# A nanobody against a Sphingomonas DUF6894 protein

A phenylalanine on a target loop meets every CDR of this nanobody. It belongs to a DUF6894 family protein from an uncultured Sphingomonas species, and shares the site with a hydrophobic patch and several acidic side chains.

Target sequence: MARFYFHLLERGPTFEDHDGIELIDLDAARQQAICSASAVIGAELESGELCVGCRVDITNIAGKTFATVPIKETVKIDAGLRD

Starting nanobody: QVKLQESGGGLVQPGESLTLSCAVSVRPGSRYQAGWYRQAPGKQREMVASIDVFRMPRYLDSVKGRFTVSRDNTKNTVKLQMNSLKPEDTAIYYCNALVREDYSLNNYWGQGTQVTVSS

This is the structural model for those sequences.
């Protein structure tokens, strides 16, 4: 168990997570970051905009980065019309 | 300038419900996180509920299970559903938002809405 912090990095200032979440390990934290990125994508699609360069950073309380999750890599785009 | 406008406060009896709303005057798609704070007479302002940029809610322990925070990005509205109200919930409730503007994160506060739960 460890407390992981999830920050949204985009053009401009970072939305820092000051609360964190207790999770079993880094694998659980990566799954949480994917869920967080999906929530951001959902909100952006409601406004018709998408930040392809945005990411979620996973850190400890001291700010050490364990992993990054680019938002664009959390979705699978199906072309639908092939052939 | 971003403005926050609360509504939905009032006088209710114990066990009743209220819904607070906060209109956040931002452009569609603006990044912000928001929360509800309250201050009773003679007490410090305390966080009641928050909802971050990932839409993750957090709650003061004493309101968990009774209060629900949500946000409607279409209307840029943050709501606080307050169920099973108790006299201890009597306070002025303030909306807060941390809004990303091009080069800064700026904090904004509403003027507050009174919630009174009769004893």
């Amino acid at each position: 168990m460890a407390r992981f912090y999830f920050h949204l990095l985009e053009r401009g200032p970072t939305f820092e997570d000051h609360d964190g979440i207790e999770l079993i390990d880094l694998d659980a934290a990566r799954q949480q970051a994917i869920c967080s990125a999906s929530a951001v994508i959902g909100a952006e699609l409601e406004s018709g905009e998408l930040c392809v360069g945005c990411r979620v950073d996973i850190t400890n309380i001291a700010g050490k980065t364990f992993a990054t999750v680019p938002i664009k890599e959390t979705v699978k785009i199906d072309a639908g019309l092939r052939d | 300038q971003v403005k926050l406008q609360e509504s939905g406060g009032g006088l209710v009896q114990p066990g009743e419900s209220l819904t607070l709303s906060c209109a956040v005057s931002v452009r569609p798609g603006s990044r912000y996180q928001a929360g509800w704070y309250r201050q009773a007479p003679g007490k410090q302002r305390e966080m009641v509920a928050s909802i971050d940029v990932f839409r993750m809610p957090r709650y003061l322990d004493s309101v968990k299970g009774r209060f629900t925070v949500s946000r409607d990005n279409t209307k840029n509205t943050v709501k606080l559903q307050m169920n099973s109200l108790k006299p201890e919930d009597t306070a002025i409730y303030y909306c807060n938002a941390l809004v990303r503007e091009d080069y800064s994160l700026n904090n904004y506060w509403g003027q507050g809405t009174q919630v009174t739960v009769s004893s």

All complexes here are computed models, and all binding outcomes are predictions, not measurements. Each variant is made from the best design so far, called the parent. Swaps are always in the binder.

## The acidic residues and the CDR3 edge

R58H changes CDR2's Arg58, which lies against target Asp19, forms a salt bridge with it and hydrogen-bonds to the Gly20 backbone. Predicted binding is weakened relative to the parent. Histidine keeps only the packing, probably because it is shorter and mostly uncharged.

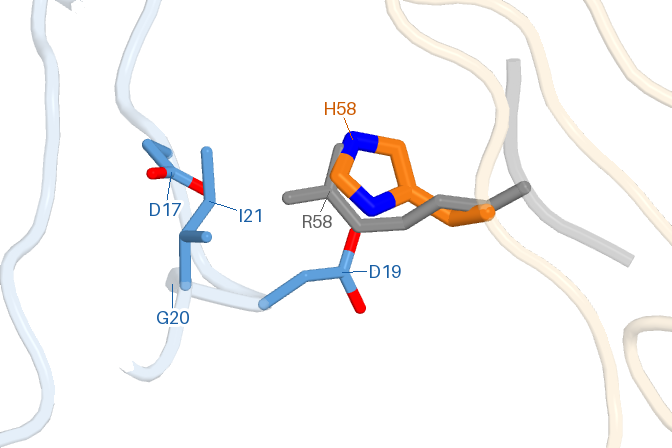
R58H, with the old side chain gray, the new one orange, and target Asp17, Asp19, Gly20 and Ile21 blue. These views use one predicted model apiece and draw its polar contacts as dashes; only those that persist from model to model count as bonds in the text.

R31L replaces CDR1's Arg31, which rests on target Leu8, Glu10, Phe15 and Glu44 and pairs its charge with the glutamates. The variant is predicted to fall far short of the parent. No reliable pose emerges. Leucine offers hydrocarbon without charge, which suggests that the salt bridges help locate the binder.

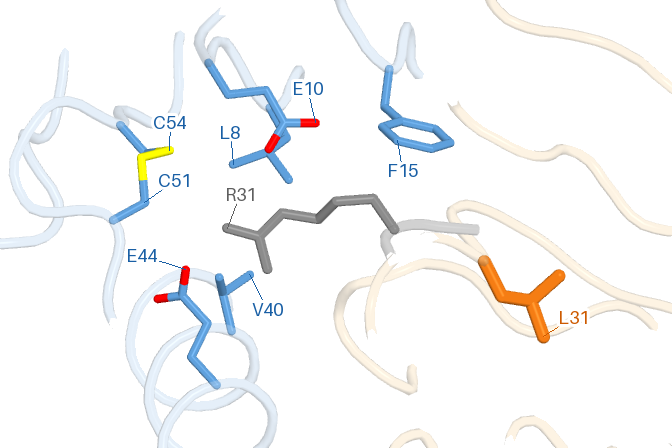
R31L laid onto the parent's pose, near target Leu8, Glu10, Phe15 and Glu44.

E101F alters CDR3's Glu101, which only grazes target Pro13. The binder's modelled hold is about unchanged, and the parent stays. Phenylalanine also just skims the proline, apparently finding little surface to bury.

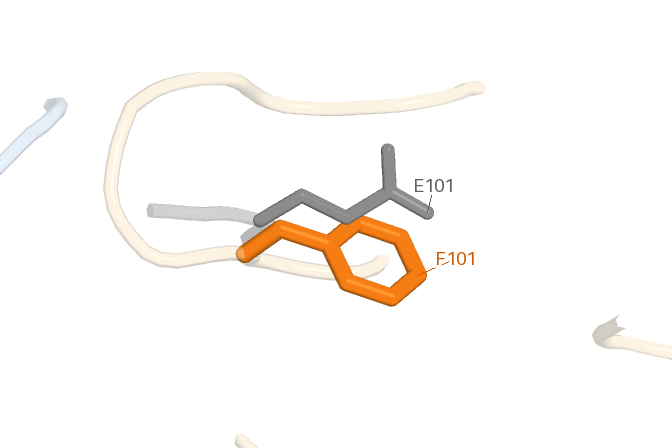
E101F, with no target residue close enough to be drawn.

S104F puts a ring in place of CDR3's Ser104, also at the fringe of target Pro13. This variant is predicted to be a weaker binder than the parent. The ring is as marginal as the serine, so the contacts do not explain the loss.

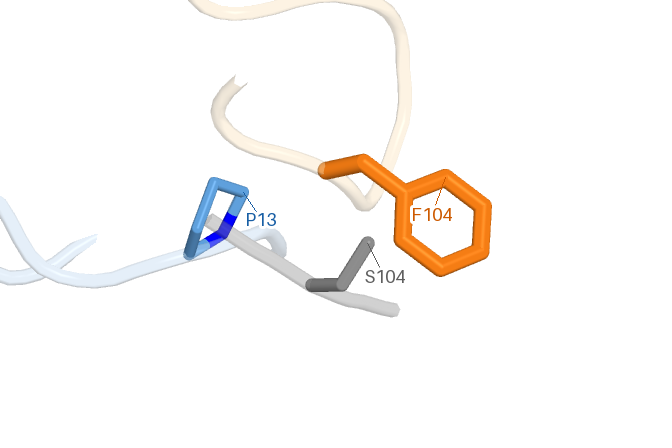
S104F beside target Pro13.

R31L, R58K, R100K and S104A come together. In the parent, Arg31 pairs with target Glu10 and Glu44, Arg58 pairs with Asp19, and Ser104 brushes Pro13. CDR3's Arg100 lies on target Pro13, Phe15 and Glu10, making a salt bridge to the last. The variant is expected to bind far less tightly, and its placement is uncertain. R31L alone has a similar effect, so the other swaps cannot be judged.

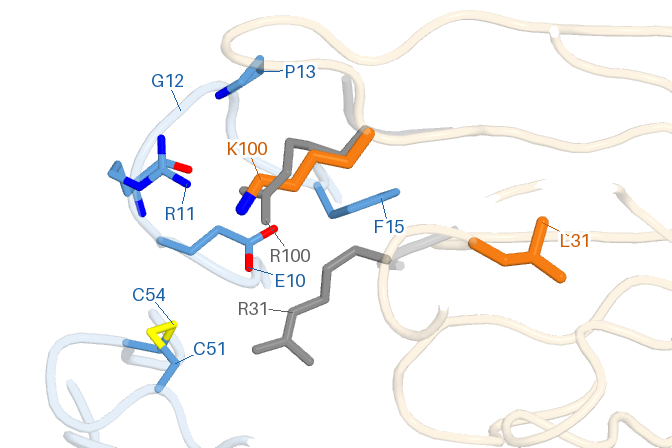
R31L and R100K laid onto the parent's pose, near target Glu10, Pro13 and Phe15.

R31V, R58G, R100L and S104N revisit the same acid-facing arginines and the serine near target Pro13. Computed binding is greatly weakened, with no dependable pose. Removing so much positive charge opposite an acidic surface is a plausible cause, though no swap is isolated.

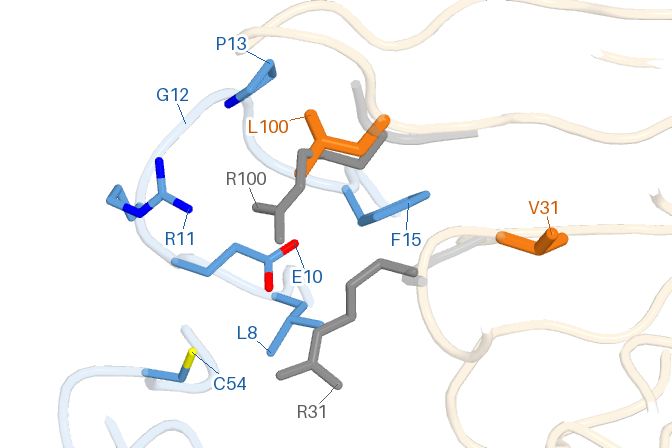
R31V and R100L laid onto the parent's pose, near target Leu8, Glu10, Pro13 and Phe15.

## The hydrophobic patch and its surroundings

F54Q, R55L and R58K all fall in CDR2. Phe54 sits among target Phe6, Leu8, Ser36, Val40 and Val56, where strands meet a helix, while Arg55 and Arg58 pair with target Glu46 and Asp19 respectively. In the prediction, the variant underperforms the parent by a wide margin. Its position on the target is unresolved. Polar glutamine would suit that greasy patch poorly, but the other swaps may share the blame.

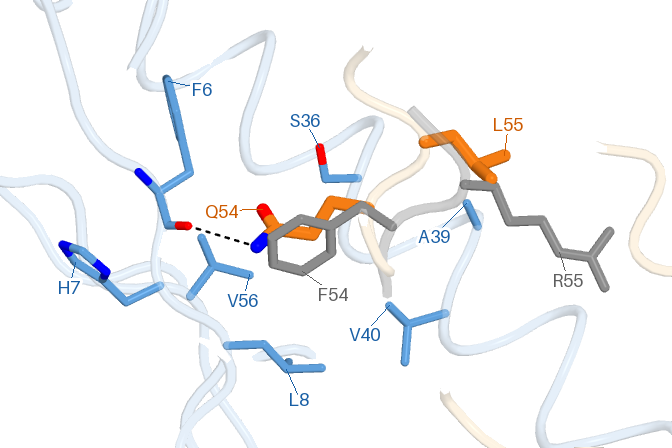
F54Q and R55L with target Phe6, Leu8, Ser36, Ala39, Val40 and Val56.

R58N exchanges the arginine that engages target Asp19 and Gly20 for a short amide. The predicted hold is weaker. Asparagine touches Asp19 and hydrogen-bonds to it, but the salt bridge and the backbone bond are gone. As with histidine, charge and reach seem to be what is missing.

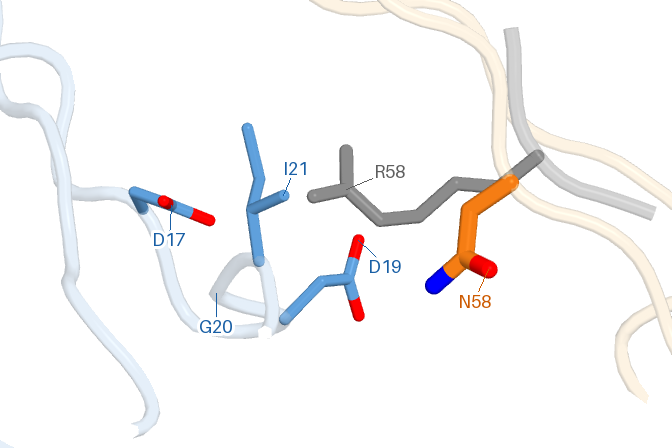
R58N with target Asp17, Asp19, Gly20 and Ile21.

Y103F removes the hydroxyl from CDR3's Tyr103, which scarcely reaches target Pro13. Modelled binding is much like the parent's, and the swap is not kept. The contact stays faint, suggesting that the hydroxyl contributes little.

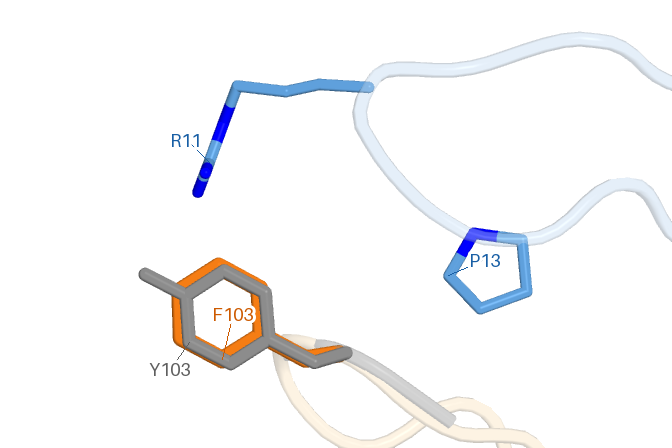
Y103F near target Arg11 and Pro13.

G29S, R31K and R55F span CDR1 and CDR2. Gly29 grazes target Ser47, Arg31 bridges to Glu10 and Glu44, and Arg55 pairs with Glu46. This variant is predicted to bind more tightly and becomes the parent. Ser29 now rests on target Glu49, and Lys31 preserves the arginine's packing and salt bridges. Phe55 gives up the charge pair to cover Ala39 and Ala43 on the target helix. Small alanines leave room for a ring, and burying them may be worth more than an exposed salt bridge, but the gain belongs to the swaps jointly.

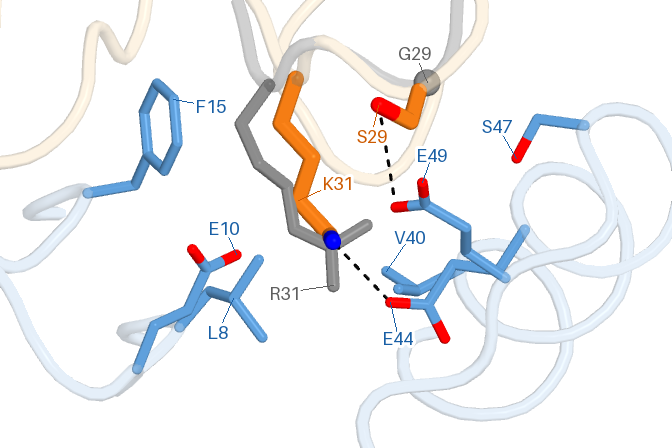
R31K and G29S with target Glu10, Phe15, Glu44, Ser47 and Glu49.

M56I, R58H, D102G and L105Y involve CDR2 and CDR3. Met56 lightly touches target Ile21 and Gln32, and Arg58 in this parent pairs with Asp17 as well as Asp19. Asp102 has no consistent partner, and Leu105 lies on target Pro13 and Phe15. Predicted binding drops sharply, and the model yields no trustworthy pose. R58H is unfavorable alone and probably contributes, though the shares cannot be separated.

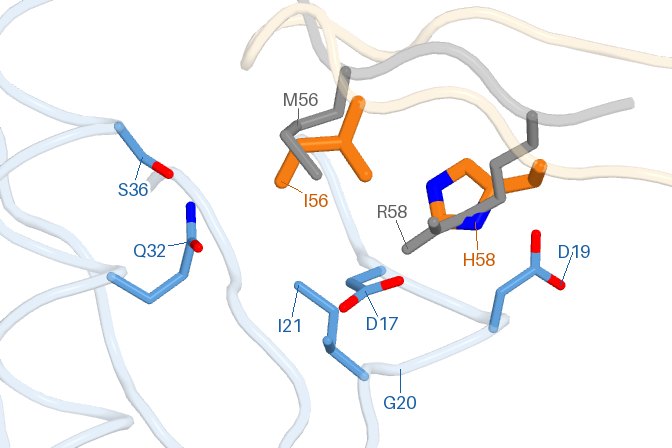
R58H and M56I with target Asp17, Asp19, Ile21 and Gln32.

Q33N shortens CDR1's Gln33, which leans on target Phe15. The variant is computed to perform like the parent, which stays. Asparagine still reaches the ring, so the extra length appears dispensable.

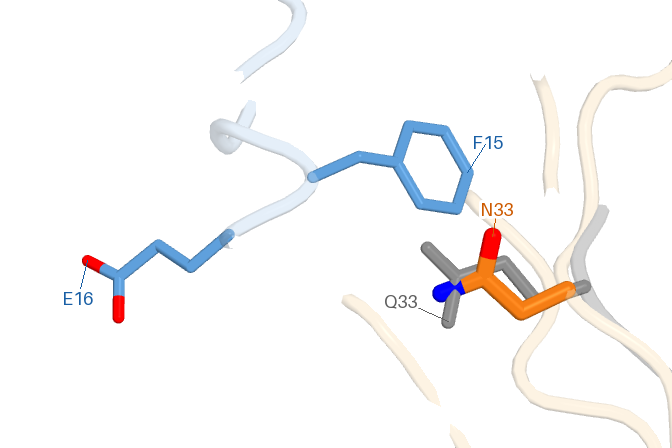
Q33N beside target Phe15 and Glu16.

S29Y, K31R and S104I change the serine on target Glu49, the lysine between Glu10 and Glu44, and the serine near Pro13. The expected hold is weaker. Tyr29 contacts target Glu46 and Ser47 instead of Glu49, with a hydrogen bond to Glu46. Arg31 keeps the salt bridges but loses the packing against Glu44, and Ile104 remains peripheral. Any of these swaps could be responsible, and a new hydrogen bond is no guarantee of a gain.

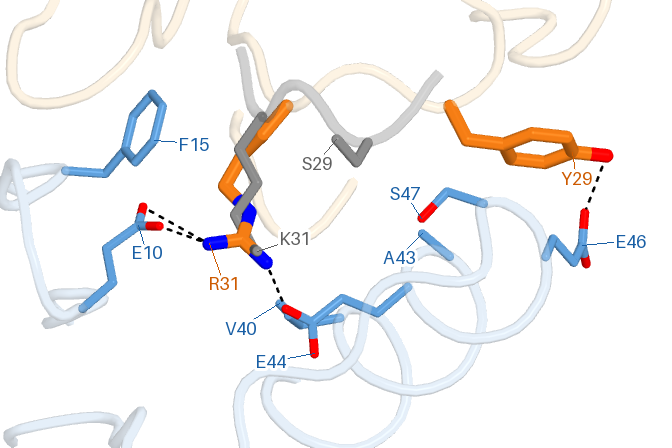
K31R and S29Y with target Glu10, Phe15, Glu44, Glu46 and Ser47.

## CDR3 and the target loop around Pro13

S104T adds a methyl group to the serine that skims target Pro13. The result is a weaker predicted binder than the parent. Threonine makes the same glancing contact, which leaves the cause unclear.

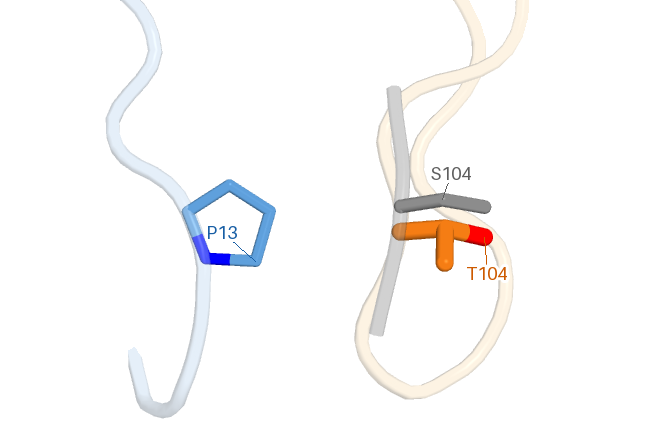
S104T beside target Pro13.

S104E places an acid at that same position near target Pro13. The variant is modelled as binding more tightly and becomes the parent. Glutamate also hardly touches the proline, so direct contacts offer no explanation. An effect on the shape of CDR3 is possible but unproven.

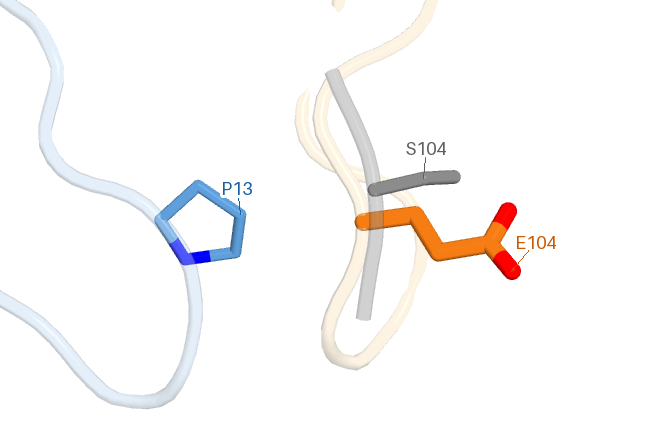
S104E beside target Pro13.

Q33N, R100K, D102E and N107D combine a CDR1 swap with changes along CDR3. Gln33 rests on target Phe15. Arg100 here lies on target Glu10 and Phe15, pairs with Glu10 and hydrogen-bonds to the backbone of Arg11 and Pro13. Asp102 brushes target Arg11, and Asn107 has no lasting contact. Predicted binding improves, and all these swaps are carried forward.

Lys100 retains the arginine's interactions and adds packing on target Gly12 and Pro13. Asn33 stays on Phe15, Glu102 grazes Gly12 and Pro13, and Asp107 remains unengaged, while binder Tyr103 loses its packing on target Arg11. A closer fit of lysine to the loop is a reasonable guess, but no variant tests it alone.

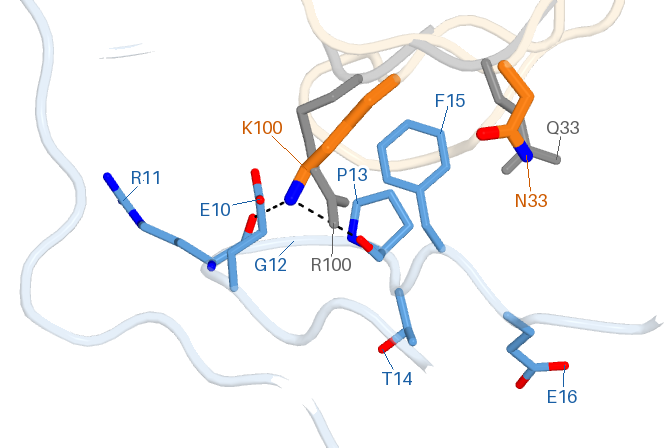
R100K and Q33N with target residues Glu10 through Glu16.

K100Y, E101V and E104W replace the lysine bound to target Glu10 and the loop backbone, along with the glutamates bordering Pro13. The variant is predicted to do far worse than the parent. Tyr100 still covers target Gly12, Pro13 and Phe15, but without the salt bridge or backbone bonds. Val101 has no regular contact, and Trp104 only brushes Pro13. The lost polar interactions probably matter, although undoing the favorable Glu104 may also cost something.

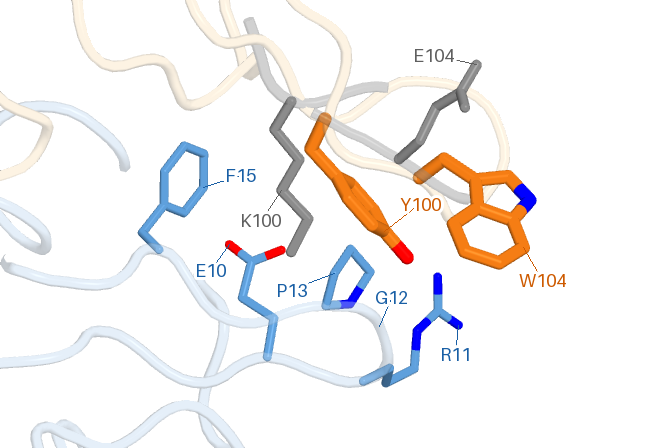
K100Y and E104W with target Glu10, Arg11, Gly12, Pro13 and Phe15.

L105H changes the leucine lying across target Pro13 and Phe15. The computed hold is weaker. Histidine touches the same residues, but its polar, rigid ring may match these nonpolar surfaces less well.

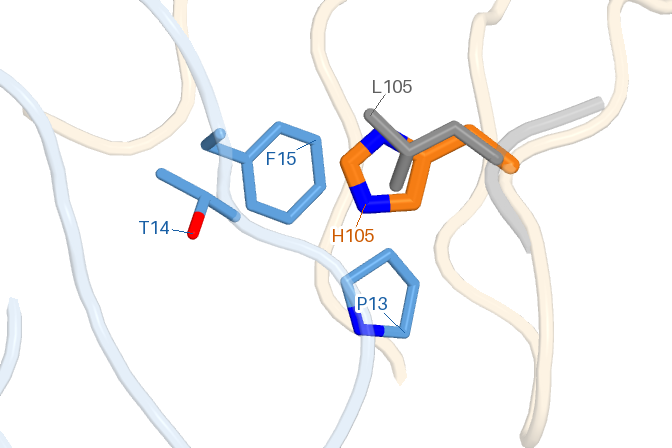
L105H with target Pro13, Thr14 and Phe15.

L105Y puts a larger ring in place of that leucine on target Pro13 and Phe15. This variant is predicted to be a much weaker binder than the parent. Yet tyrosine lies against target Pro13, Thr14 and Phe15 and hydrogen-bonds to their backbone, so the contacts do not account for the loss. Together with the histidine result, it suggests that a ring fits here less comfortably than leucine.

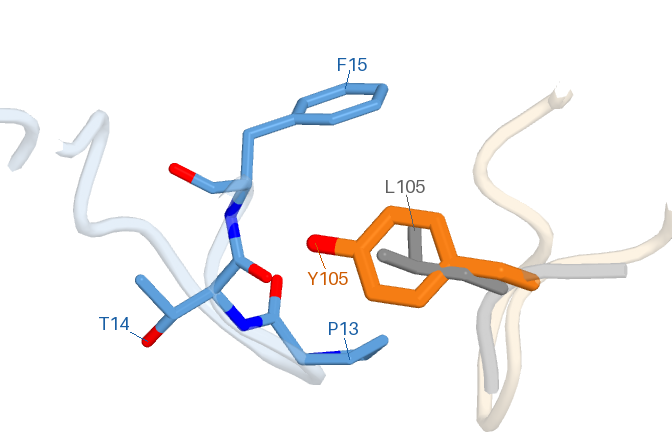
L105Y with target Pro13, Thr14 and Phe15.

## The whole interface

The best design carries G29S, R31K, Q33N, R55F, R100K, D102E, S104E and N107D. It is predicted to bind far better than the starting nanobody, and its interface is modelled with confidence.

Final sequence: QVKLQESGGGLVQPGESLTLSCAVSVRPSSKYNAGWYRQAPGKQREMVASIDVFFMPRYLDSVKGRFTVSRDNTKNTVKLQMNSLKPEDTAIYYCNALVKEEYELNDYWGQGTQVTVSS

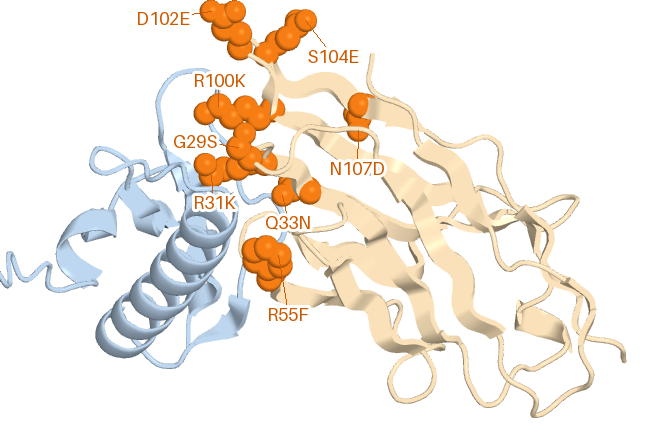
The final complex, with the target pale blue, the binder pale orange and side chains that differ from the start as orange spheres.

The predictions favor long, positively charged side chains facing the target's acids: binder Lys31 at Glu10 and Glu44, Arg58 at Asp19 and the Gly20 backbone, and Lys100 at Glu10 and the adjoining loop backbone. Arginine also makes the salt bridges at positions 31 and 100.

The favored design pairs these charges with nonpolar packing. Binder Phe54 fills the hydrophobic patch, Val53 covers target Leu8 and Phe15, and Leu105 lies on Pro13 and Phe15, though only the leucine is tested on its own. Either glutamine or asparagine serves at binder position 33. At the rim, Ser29 on target Glu49 and Phe55 on Ala43 are supported only as part of a group, while Glu104 helps by itself for reasons the contacts do not reveal.

The predictions argue against neutral residues at binder positions 31 and 58, and probably 100, against histidine or tyrosine at 105, and against phenylalanine or threonine at 104. They favor keeping charge and shape matched to this surface over simply adding bulk or hydrogen bonds.